The target is an LXG domain-containing protein from Enterococcus.

Target sequence: MGIDFYIDEVNGQSAAAKQMANEYIQFCGTLKNSVDAFMNAPLSSKTYDSAKVYFSAVYPILANGFILACEALIEAHSKFPKEFQSSVDTCDVIEEQLKAELAQGQAILQNMVRTMDKEKVPNPRMKQRYLGVQSSIQKNKEKLQKLYEFNTTSQNLFSEFEAQLANLDAGLAEVEKGAAWNPVSGTFDLSRMNLSWIKPIGNEWDKRQKKIEAKARVSEQIHQKIDYQFNEVDNLIGVIVNGEFDLAKAHEV

Starting binder sequence: MDDDDDDDDDDDEKIKILLFLRLFFALFRLLYTEFVIILKSEDEPDDDFKELAKSIFDRINRIFR

The two are predicted to dock like this:
Amino acid sequence: MGIDFYIDEVNGQSAAAKQMANEYIQFCGTLKNSVDAFMNAPLSSKTYDSAKVYFSAVYPILANGFILACEALIEAHSKFPKEFQSSVDTCDVIEEQLKAELAQGQAILQNMVRTMDKEKVPNPRMKQRYLGVQSSIQKNKEKLQKLYEFNTTSQNLFSEFEAQLANLDAGLAEVEKGAAWNPVSGTFDLSRMNLSWIKPIGNEWDKRQKKIEAKARVSEQIHQKIDYQFNEVDNLIGVIVNGEFDLAKAHEV
Amino acid sequence: MDDDDDDDDDDDEKIKILLFLRLFFALFRLLYTEFVIILKSEDEPDDDFKELAKSIFDRINRIFR
Repeated sequence: MGIDFYIDEVNGQSAAAKQMANEYIQFCGTLKNSVDAFMNAPLSSKTYDSAKVYFSAVYPILANGFILACEALIEAHSKFPKEFQSSVDTCDVIEEQLKAELAQGQAILQNMVRTMDKEKVPNPRMKQRYLGVQSSIQKNKEKLQKLYEFNTTSQNLFSEFEAQLANLDAGLAEVEKGAAWNPVSGTFDLSRMNLSWIKPIGNEWDKRQKKIEAKARVSEQIHQKIDYQFNEVDNLIGVIVNGEFDLAKAHEV
Repeated sequence: MDDDDDDDDDDDEKIKILLFLRLFFALFRLLYTEFVIILKSEDEPDDDFKELAKSIFDRINRIFR
């Protein structure tokens, strides 16, 4: 099976993956709200109190990890079709079709060389055709190389998604062990768990939150700059309308 | 499992999306299991907890339908 890139199929697959990821972000929000509702419920016992501590430490973190994975998947699928078209071709590319075209072109060149070697005089029309076929072969070789390079480098677009899956797999495996539940005391006890999986998810979530905060600050600064620039334009228009007419300023358009 | 560098890019991504879905289902399965543990540990489980658990599980069932 060769490397085949059918642009319309890929665009459809990427759109479906992004839609799925957005739906699962909403489900993660529902889970976090449900845990929050449990935390705020007027329930009190040794079991309930310990469960509130345990659930709040575990399940919102896992939900955040799934949100991170979904966002990484959305980012990857936003870039994947675009990077193919910028790196390889704006049309469908089929590896086996390119290989067949190369083999045919090379066979044509071999026949032309044999024909020119048998002739006593130069054949300018055949030499011109030879150079044309050679150029077509070179273009197809370059496209095939671009396809292979894209196939290799495009895996990097999904590396963050895969890293979050590994973090989630580790966390869910630890929860599945059930070590936090103490059936003798009837309580959950976080000290009985390996919590090493929490830090990678928390670190990536903190980076996400800092990025959102930084984007909000930049957006506010841009809006303030745009408002200032509009005020300067309004002042200039006011000068023209209120009797200040200067042809040199009017020509700076 | 096989060496994944022999697979097509599309097949590798489908495997990772399937893994994502299995992990996501496991999240809710574990939540359900741990709520059941609480229910079984209480002699008379609080009606508010029962309603909260039912609400969560009904919402989960709608997600997977």

All structures and binding effects described here were computed, and none was measured in an experiment.

## Variant 1: E13->G + R29->N + S41->Y

Against the starting design, the initial baseline, E13->G + R29->N + S41->Y was predicted to be tolerated. On the binder's first helix, G13 gave up a hydrogen bond to target H77 and packing against F158, while N29 lost the salt bridge to target E176. The larger Y41 still lay against target W181 and also reached G186. Either the lost contacts mattered little or the tyrosine made up for them. The baseline was unchanged.

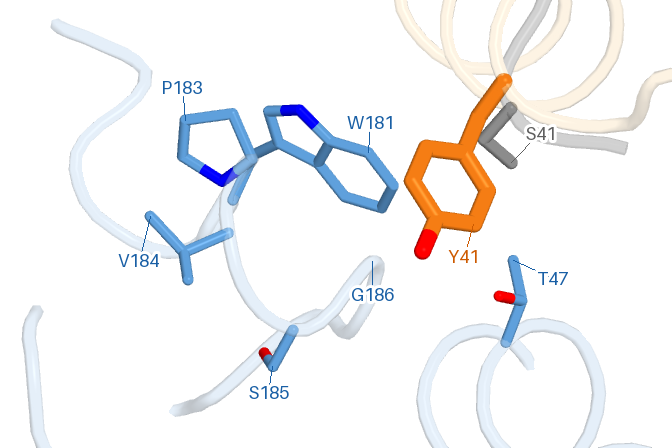
S41->Y near target W181 and G186, with the old side chain in gray, the new one in orange and target residues in blue. Each close-up shows one of several predicted models, with close polar atoms joined by dashes; only those that persist from model to model count as bonds in the text.

## Variant 2: L30->A + L31->I + I56->T

The mutations L30->A + L31->I + I56->T were predicted to be damaging. Binder positions 30 and 31 kept their backbone hydrogen bonds to target Y59, and I31 packed much as leucine had. Alanine, however, no longer reached target V175 and E176, and T56 on the second helix only grazed target S34. Lost nonpolar packing at 30 or 56 was the likeliest cost.

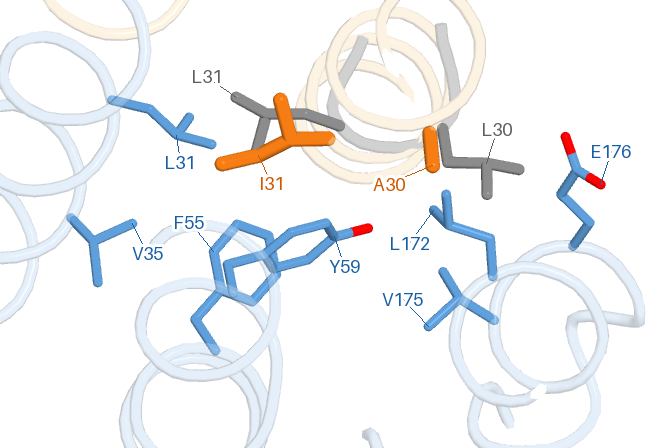
L31->I and L30->A beside target F55, Y59, V175 and E176.

## Variant 3: E42->K + F49->L + I56->P

Predictions marked E42->K + F49->L + I56->P as severely damaging. In the binder's loop, K42 lost the contacts that glutamate had made with target S45 and Y48. On the second helix, L49 touched target P42 and L43 but left the aromatic F38 and Y48. Proline lacks a backbone amide hydrogen, so P56 may also have distorted that helix.

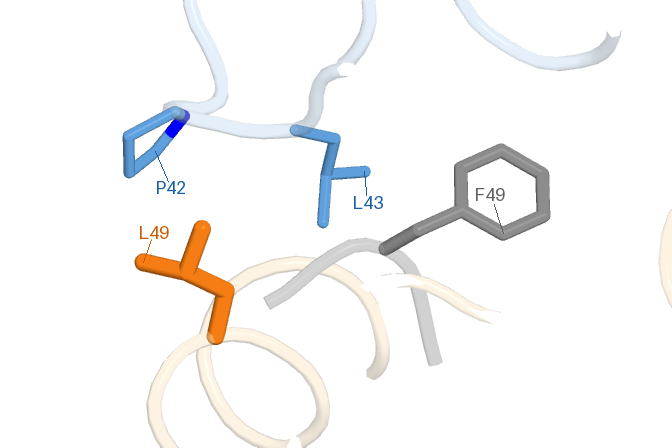
F49->L near target P42 and L43, with the old binder laid onto the new pose.

## Variant 4: F20->D + L21->K + R59->Q

For F20->D + L21->K + R59->Q, the predicted effect was strongly damaging. Binder F20 had filled a hydrophobic pocket formed by target M20, Y24, F66, A69, C70, F161 and L165. D20 merely brushed target Y24, as did K21, while Q59 gained a hydrogen bond to target S34. Putting a small, charged side chain at that oily site was probably the main problem.

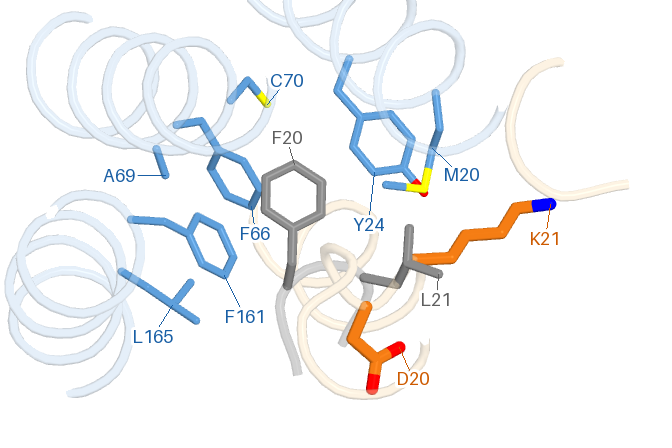
F20->D and L21->K by target M20, Y24, F66 and F161.

## Variant 5: K16->L + F20->R + L52->R

The combination K16->L + F20->R + L52->R was also predicted to be very damaging. No reliable binding pose emerged, so only the old contacts offered clues. Binder K16 had rested against target E162, F20 in its pocket, and L52 against target A37 and F38. Both arginines brought charge to nonpolar sites, where shedding water would be expected to be costly.

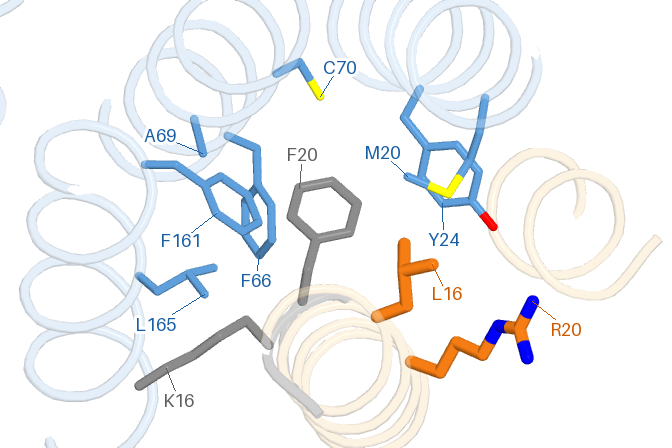
F20->R and K16->L laid onto the earlier design's pose, near target Y24, F66, F161 and L165.

## Variant 6: K16->M + L23->F + F35->Y

With K16->M + L23->F + F35->Y, the prediction was heavily damaging. M16 moved from target E162 to F158 and F161, and F23 added target L165 and L168 to the leucine's contacts. Y35 traded packing on target F38 for a hydrogen bond to S34. These contacts did not explain the size of the loss, although crowding at binder position 23 or a poorly placed hydroxyl at 35 was possible.

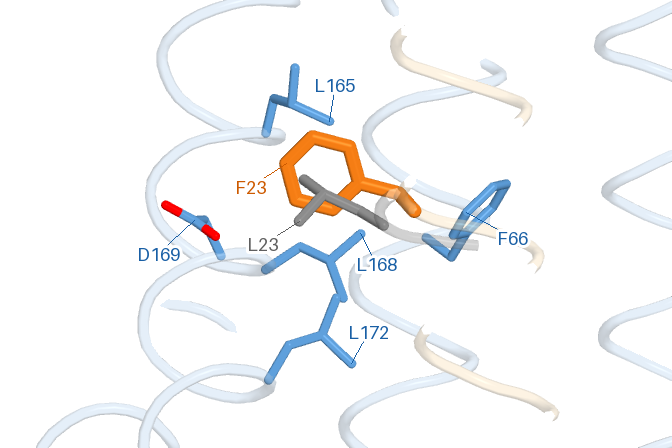
L23->F among target F66, L165, L168, D169 and L172.

## Variant 7: I38->K + E42->D + P45->V

I38->K + E42->D + P45->V was predicted to be highly damaging. Late in the first helix, binder I38 had nestled among target T47, Y48, A51 and F188, whereas lysine touched only W181. The shorter D42 lost its hold on target S45 and Y48, and position 45 stayed peripheral. Binder E34 and I37 lost packing too, suggesting that a charge at 38 loosened this end of the interface.

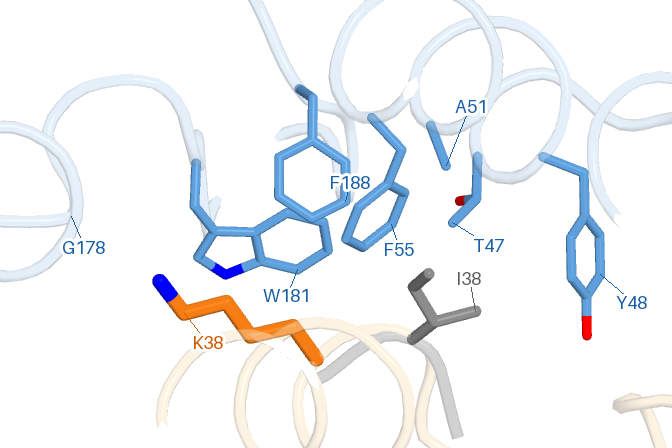
I38->K near target T47, Y48, W181 and F188.

## Variant 8: F20->L + L31->M + E34->T

A large damaging effect was predicted for F20->L + L31->M + E34->T, and the complex could not be modelled with confidence. In the baseline, binder E34 had hydrogen-bonded to target Y54 and Y59 while packing against F55 and F188. Threonine was probably too short to do the same. The mutations at 20 and 31 preserved hydrophobic character but altered shape, so they could also have contributed.

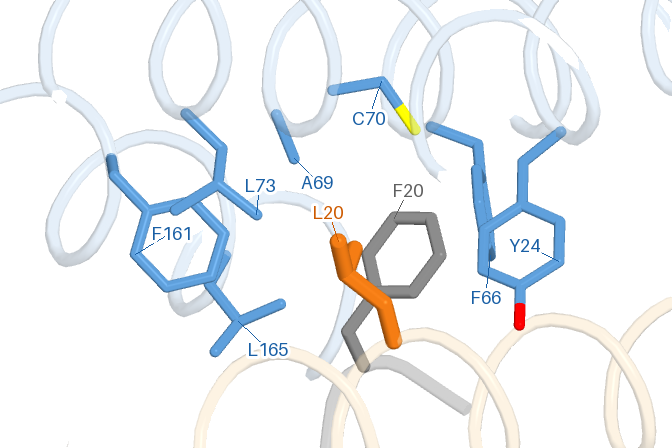
F20->L with target Y24, F66, C70 and F161.

## Variant 9: F20->L + L23->A + L52->M

The set F20->L + L23->A + L52->M was predicted to be tolerated. L20 still packed against target Y24, F66, C70 and F161, while A23 retained only target F66 and M52 only F38. The pocket around binder position 20 thus appeared to accept a smaller hydrophobic residue, which shifted suspicion in variant 8 toward E34->T or L31->M. The starting design remained the baseline.

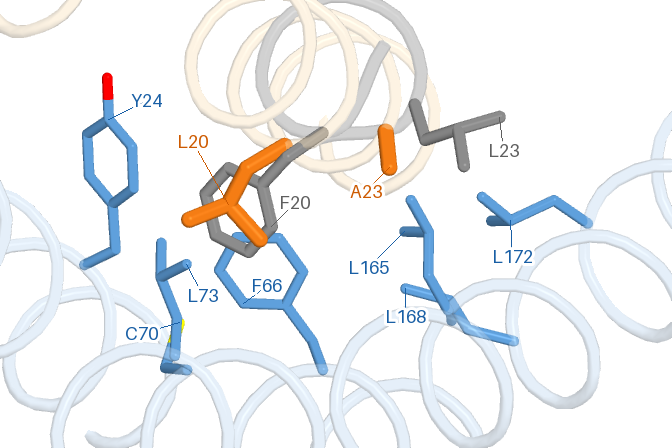
F20->L and L23->A beside target Y24, F66, C70 and L172.

## Variant 10: D10->I + I17->F + D46->S

D10->I + I17->F + D46->S came out as tolerated in the predictions. Early in the first helix, I10 found target F80, and F17 reached target L73 as well as M20. In the loop, S46 kept the backbone hydrogen bond to target Y48 but lost its packing. The added hydrophobic contacts brought no net gain, and these mutations were not carried forward.

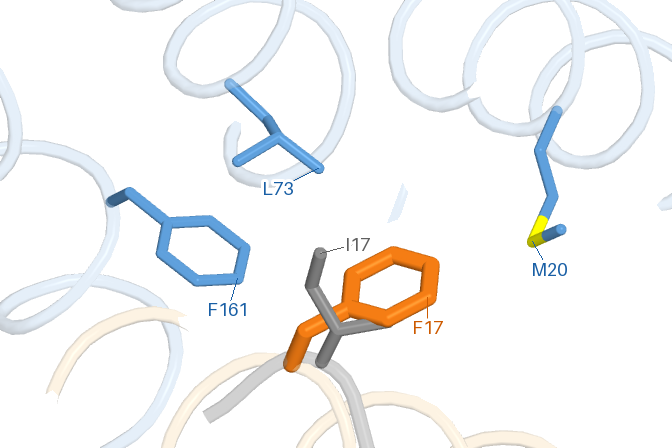
I17->F near target M20, L73 and F161.

## Variant 11: L19->Q + F24->P + P45->K

The variant L19->Q + F24->P + P45->K was predicted to be deeply damaging. Q19 lost touch with target L165, and K45 made no lasting contact. P24 still met target Y24, F27 and F66, losing only C28. A proline in the middle of the main binding helix probably disturbed the backbone more than that small loss implied.

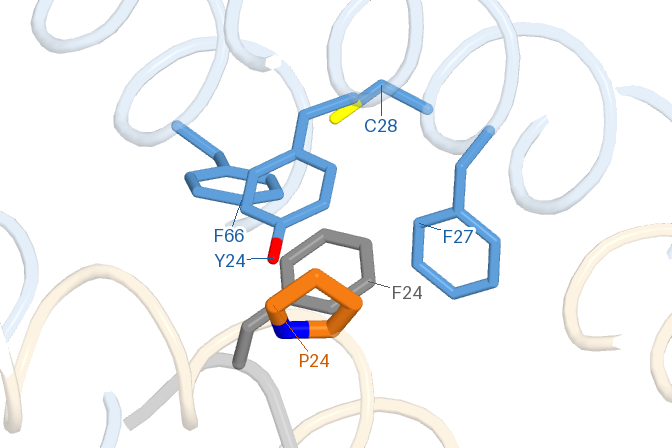
F24->P facing target Y24, F27, C28 and F66.

## Variant 12: L27->I + P45->G + I63->M

According to the predictions, L27->I + P45->G + I63->M was tolerated. I27 lost target L62 but stayed among target L31, Y59, F66 and L172. M63 kept target F27 and added T30, while G45 made no steady contact. Exchanging similar hydrophobic side chains seemed to preserve the fit without improving it, and the baseline stood.

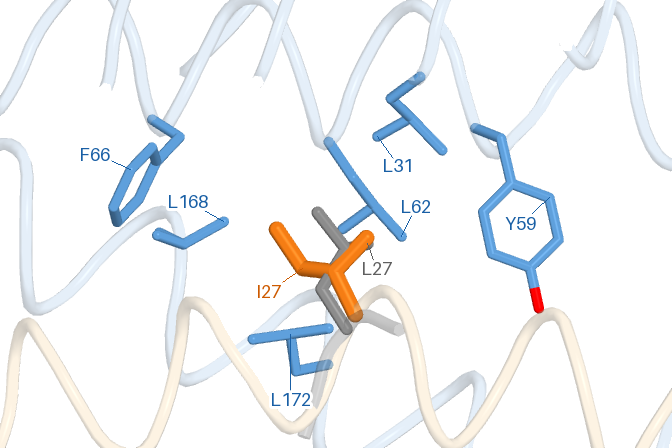
L27->I among target L31, Y59, L62, F66 and L172.

## Variant 13: D3->W + L21->K + L52->M

The mutations D3->W + L21->K + L52->M were predicted to be advantageous. W3, near the binder's N terminus, had no steady target contact. K21 shifted from target Y24 to M20, and M52 held target F38 but not A37. Elsewhere, binder K16 gained packing on target L165, and binder L23 on target L168. The contacts gave no clear cause for the gain, but the result suggested that L21->K had not been the main fault in variant 4. This design became the baseline.

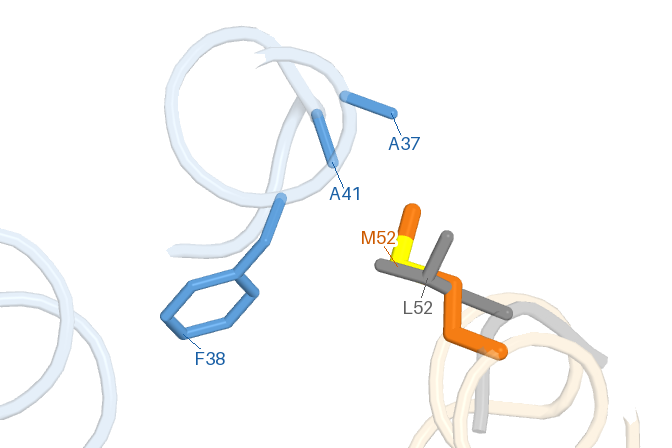
L52->M next to target A37, F38 and A41.

## Variant 14: F24->L + L31->I + V36->I

Relative to the new baseline, F24->L + L31->I + V36->I was predicted to be tolerated. L24 kept target Y24 and F66 while losing F27 and C28. I31 retained its backbone hydrogen bond to target Y59 and added packing on F55, and I36 made no steady contact. An aromatic ring at binder position 24 therefore seemed dispensable, and L31->I looked an unlikely cause of the loss in variant 2. None of these mutations was kept.

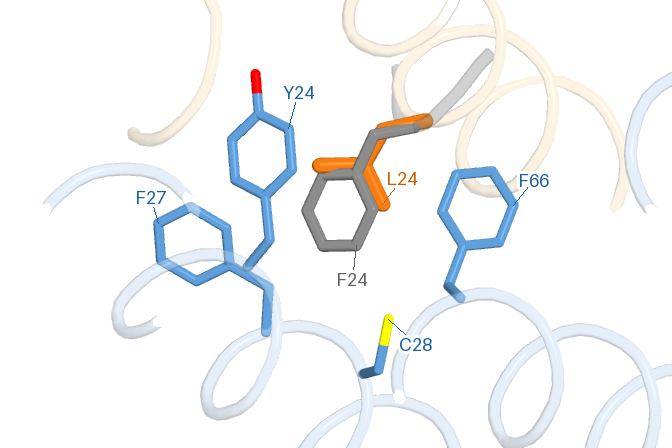
F24->L facing target Y24, F27, C28 and F66.

## Variant 15: L19->W + F24->L + E34->V

L19->W + F24->L + E34->V was predicted to be severely damaging, with no dependable pose. Since F24->L had been tolerated in variant 14, the other mutations were the stronger suspects. Valine could not reproduce the hydrogen bonds from binder E34 to target Y54 and Y59, echoing variant 8. A bulky tryptophan might also have fitted poorly beside target L165.

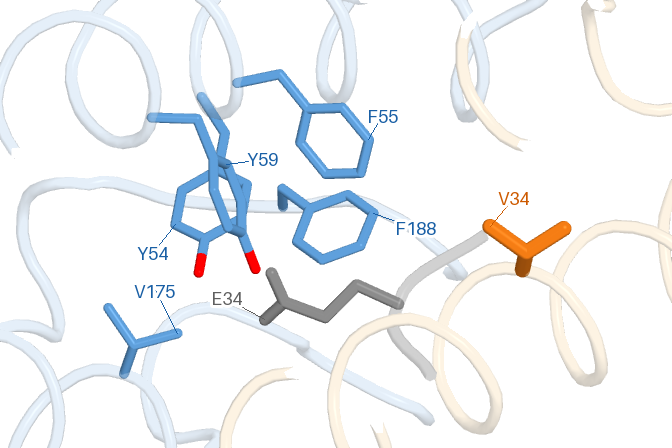
E34->V laid onto the earlier design's pose, near target Y54, F55, Y59 and F188.

## Variant 16: D5->S + L19->R + R59->N

For D5->S + L19->R + R59->N, the predicted effect was advantageous. R19 preserved the packing on target L165 and added a salt bridge to D169. Arginine plausibly suited this spot because its long stem can cover a nonpolar residue while its tip reaches an acid. S5 lost a backbone hydrogen bond to target M1, and N59 only skimmed target T30 and S34. The salt bridge was the most apparent explanation, though it was not tested alone. All three mutations entered the baseline.

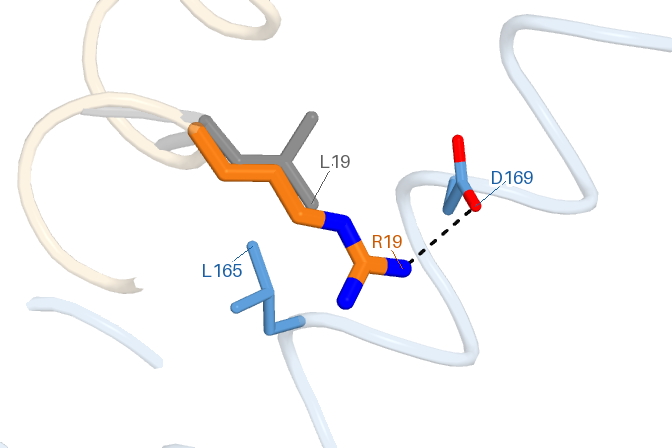
L19->R beside target L165 and D169.

## Variant 17: I17->M + L23->N + F24->Y

Compared with that baseline, I17->M + L23->N + F24->Y was predicted to be damaging. M17 added target M20 to its contact with L73. N23 hydrogen-bonded to target D169 and stayed against F66 and L172, while the new tyrosine lost target C28. Smaller nonpolar residues had been tolerated at binder positions 23 and 24, so the likely cost was burying polar groups on a hydrophobic surface. The baseline did not change.

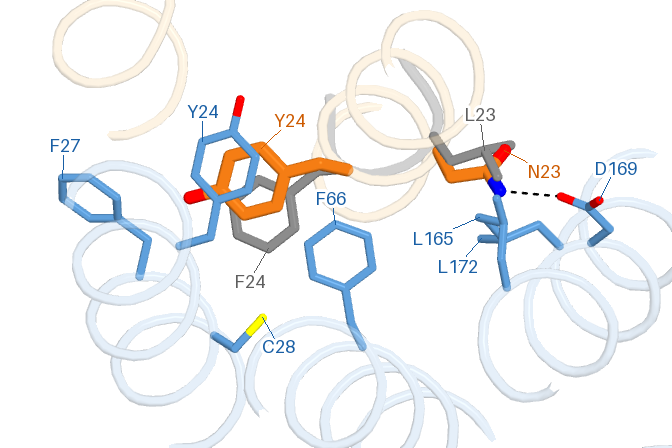
F24->Y and L23->N near target Y24, F27, F66, D169 and L172.

## What the predictions favor

The best design was variant 16, which carried D3->W + D5->S + L19->R + L21->K + L52->M + R59->N. It was predicted to be strongly advantageous over the start, with a confidently modelled interface in which binder W3 also packed against target L144.

Final binder sequence: MDWDSDDDDDDDEKIKILRFKRLFFALFRLLYTEFVIILKSEDEPDDDFKEMAKSIFDNINRIFR

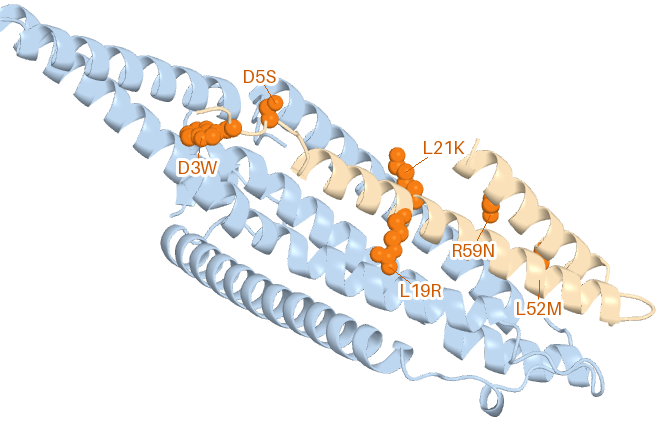
The whole final complex, with the target in pale blue, the binder in pale orange and side chains that differ from the start as orange spheres.

The predictions favored an unbroken first helix presenting nonpolar residues at binder positions 20, 23, 24, 27, 30 and 31 to the target surface around Y24, Y59, F66 and L172. Size was somewhat flexible, with leucine accepted at 20 or 24, alanine at 23, and isoleucine at 27 or 31. Binder F35, I38, F49 and leucine or methionine at 52 extended this packing toward target F38 and Y48.

The favored polar residues had specific partners: binder E34 with target Y54 and Y59, and binder R19 with target D169. Lysine was accommodated at binder position 21, and positions 13, 29 and 46 appeared more forgiving.

Because mutations came in groups, the warnings were inferences. The predictions argued against charge at binder positions 20, 38 and 52, polar groups at 23 and 24, a short replacement for E34, and proline within either helix.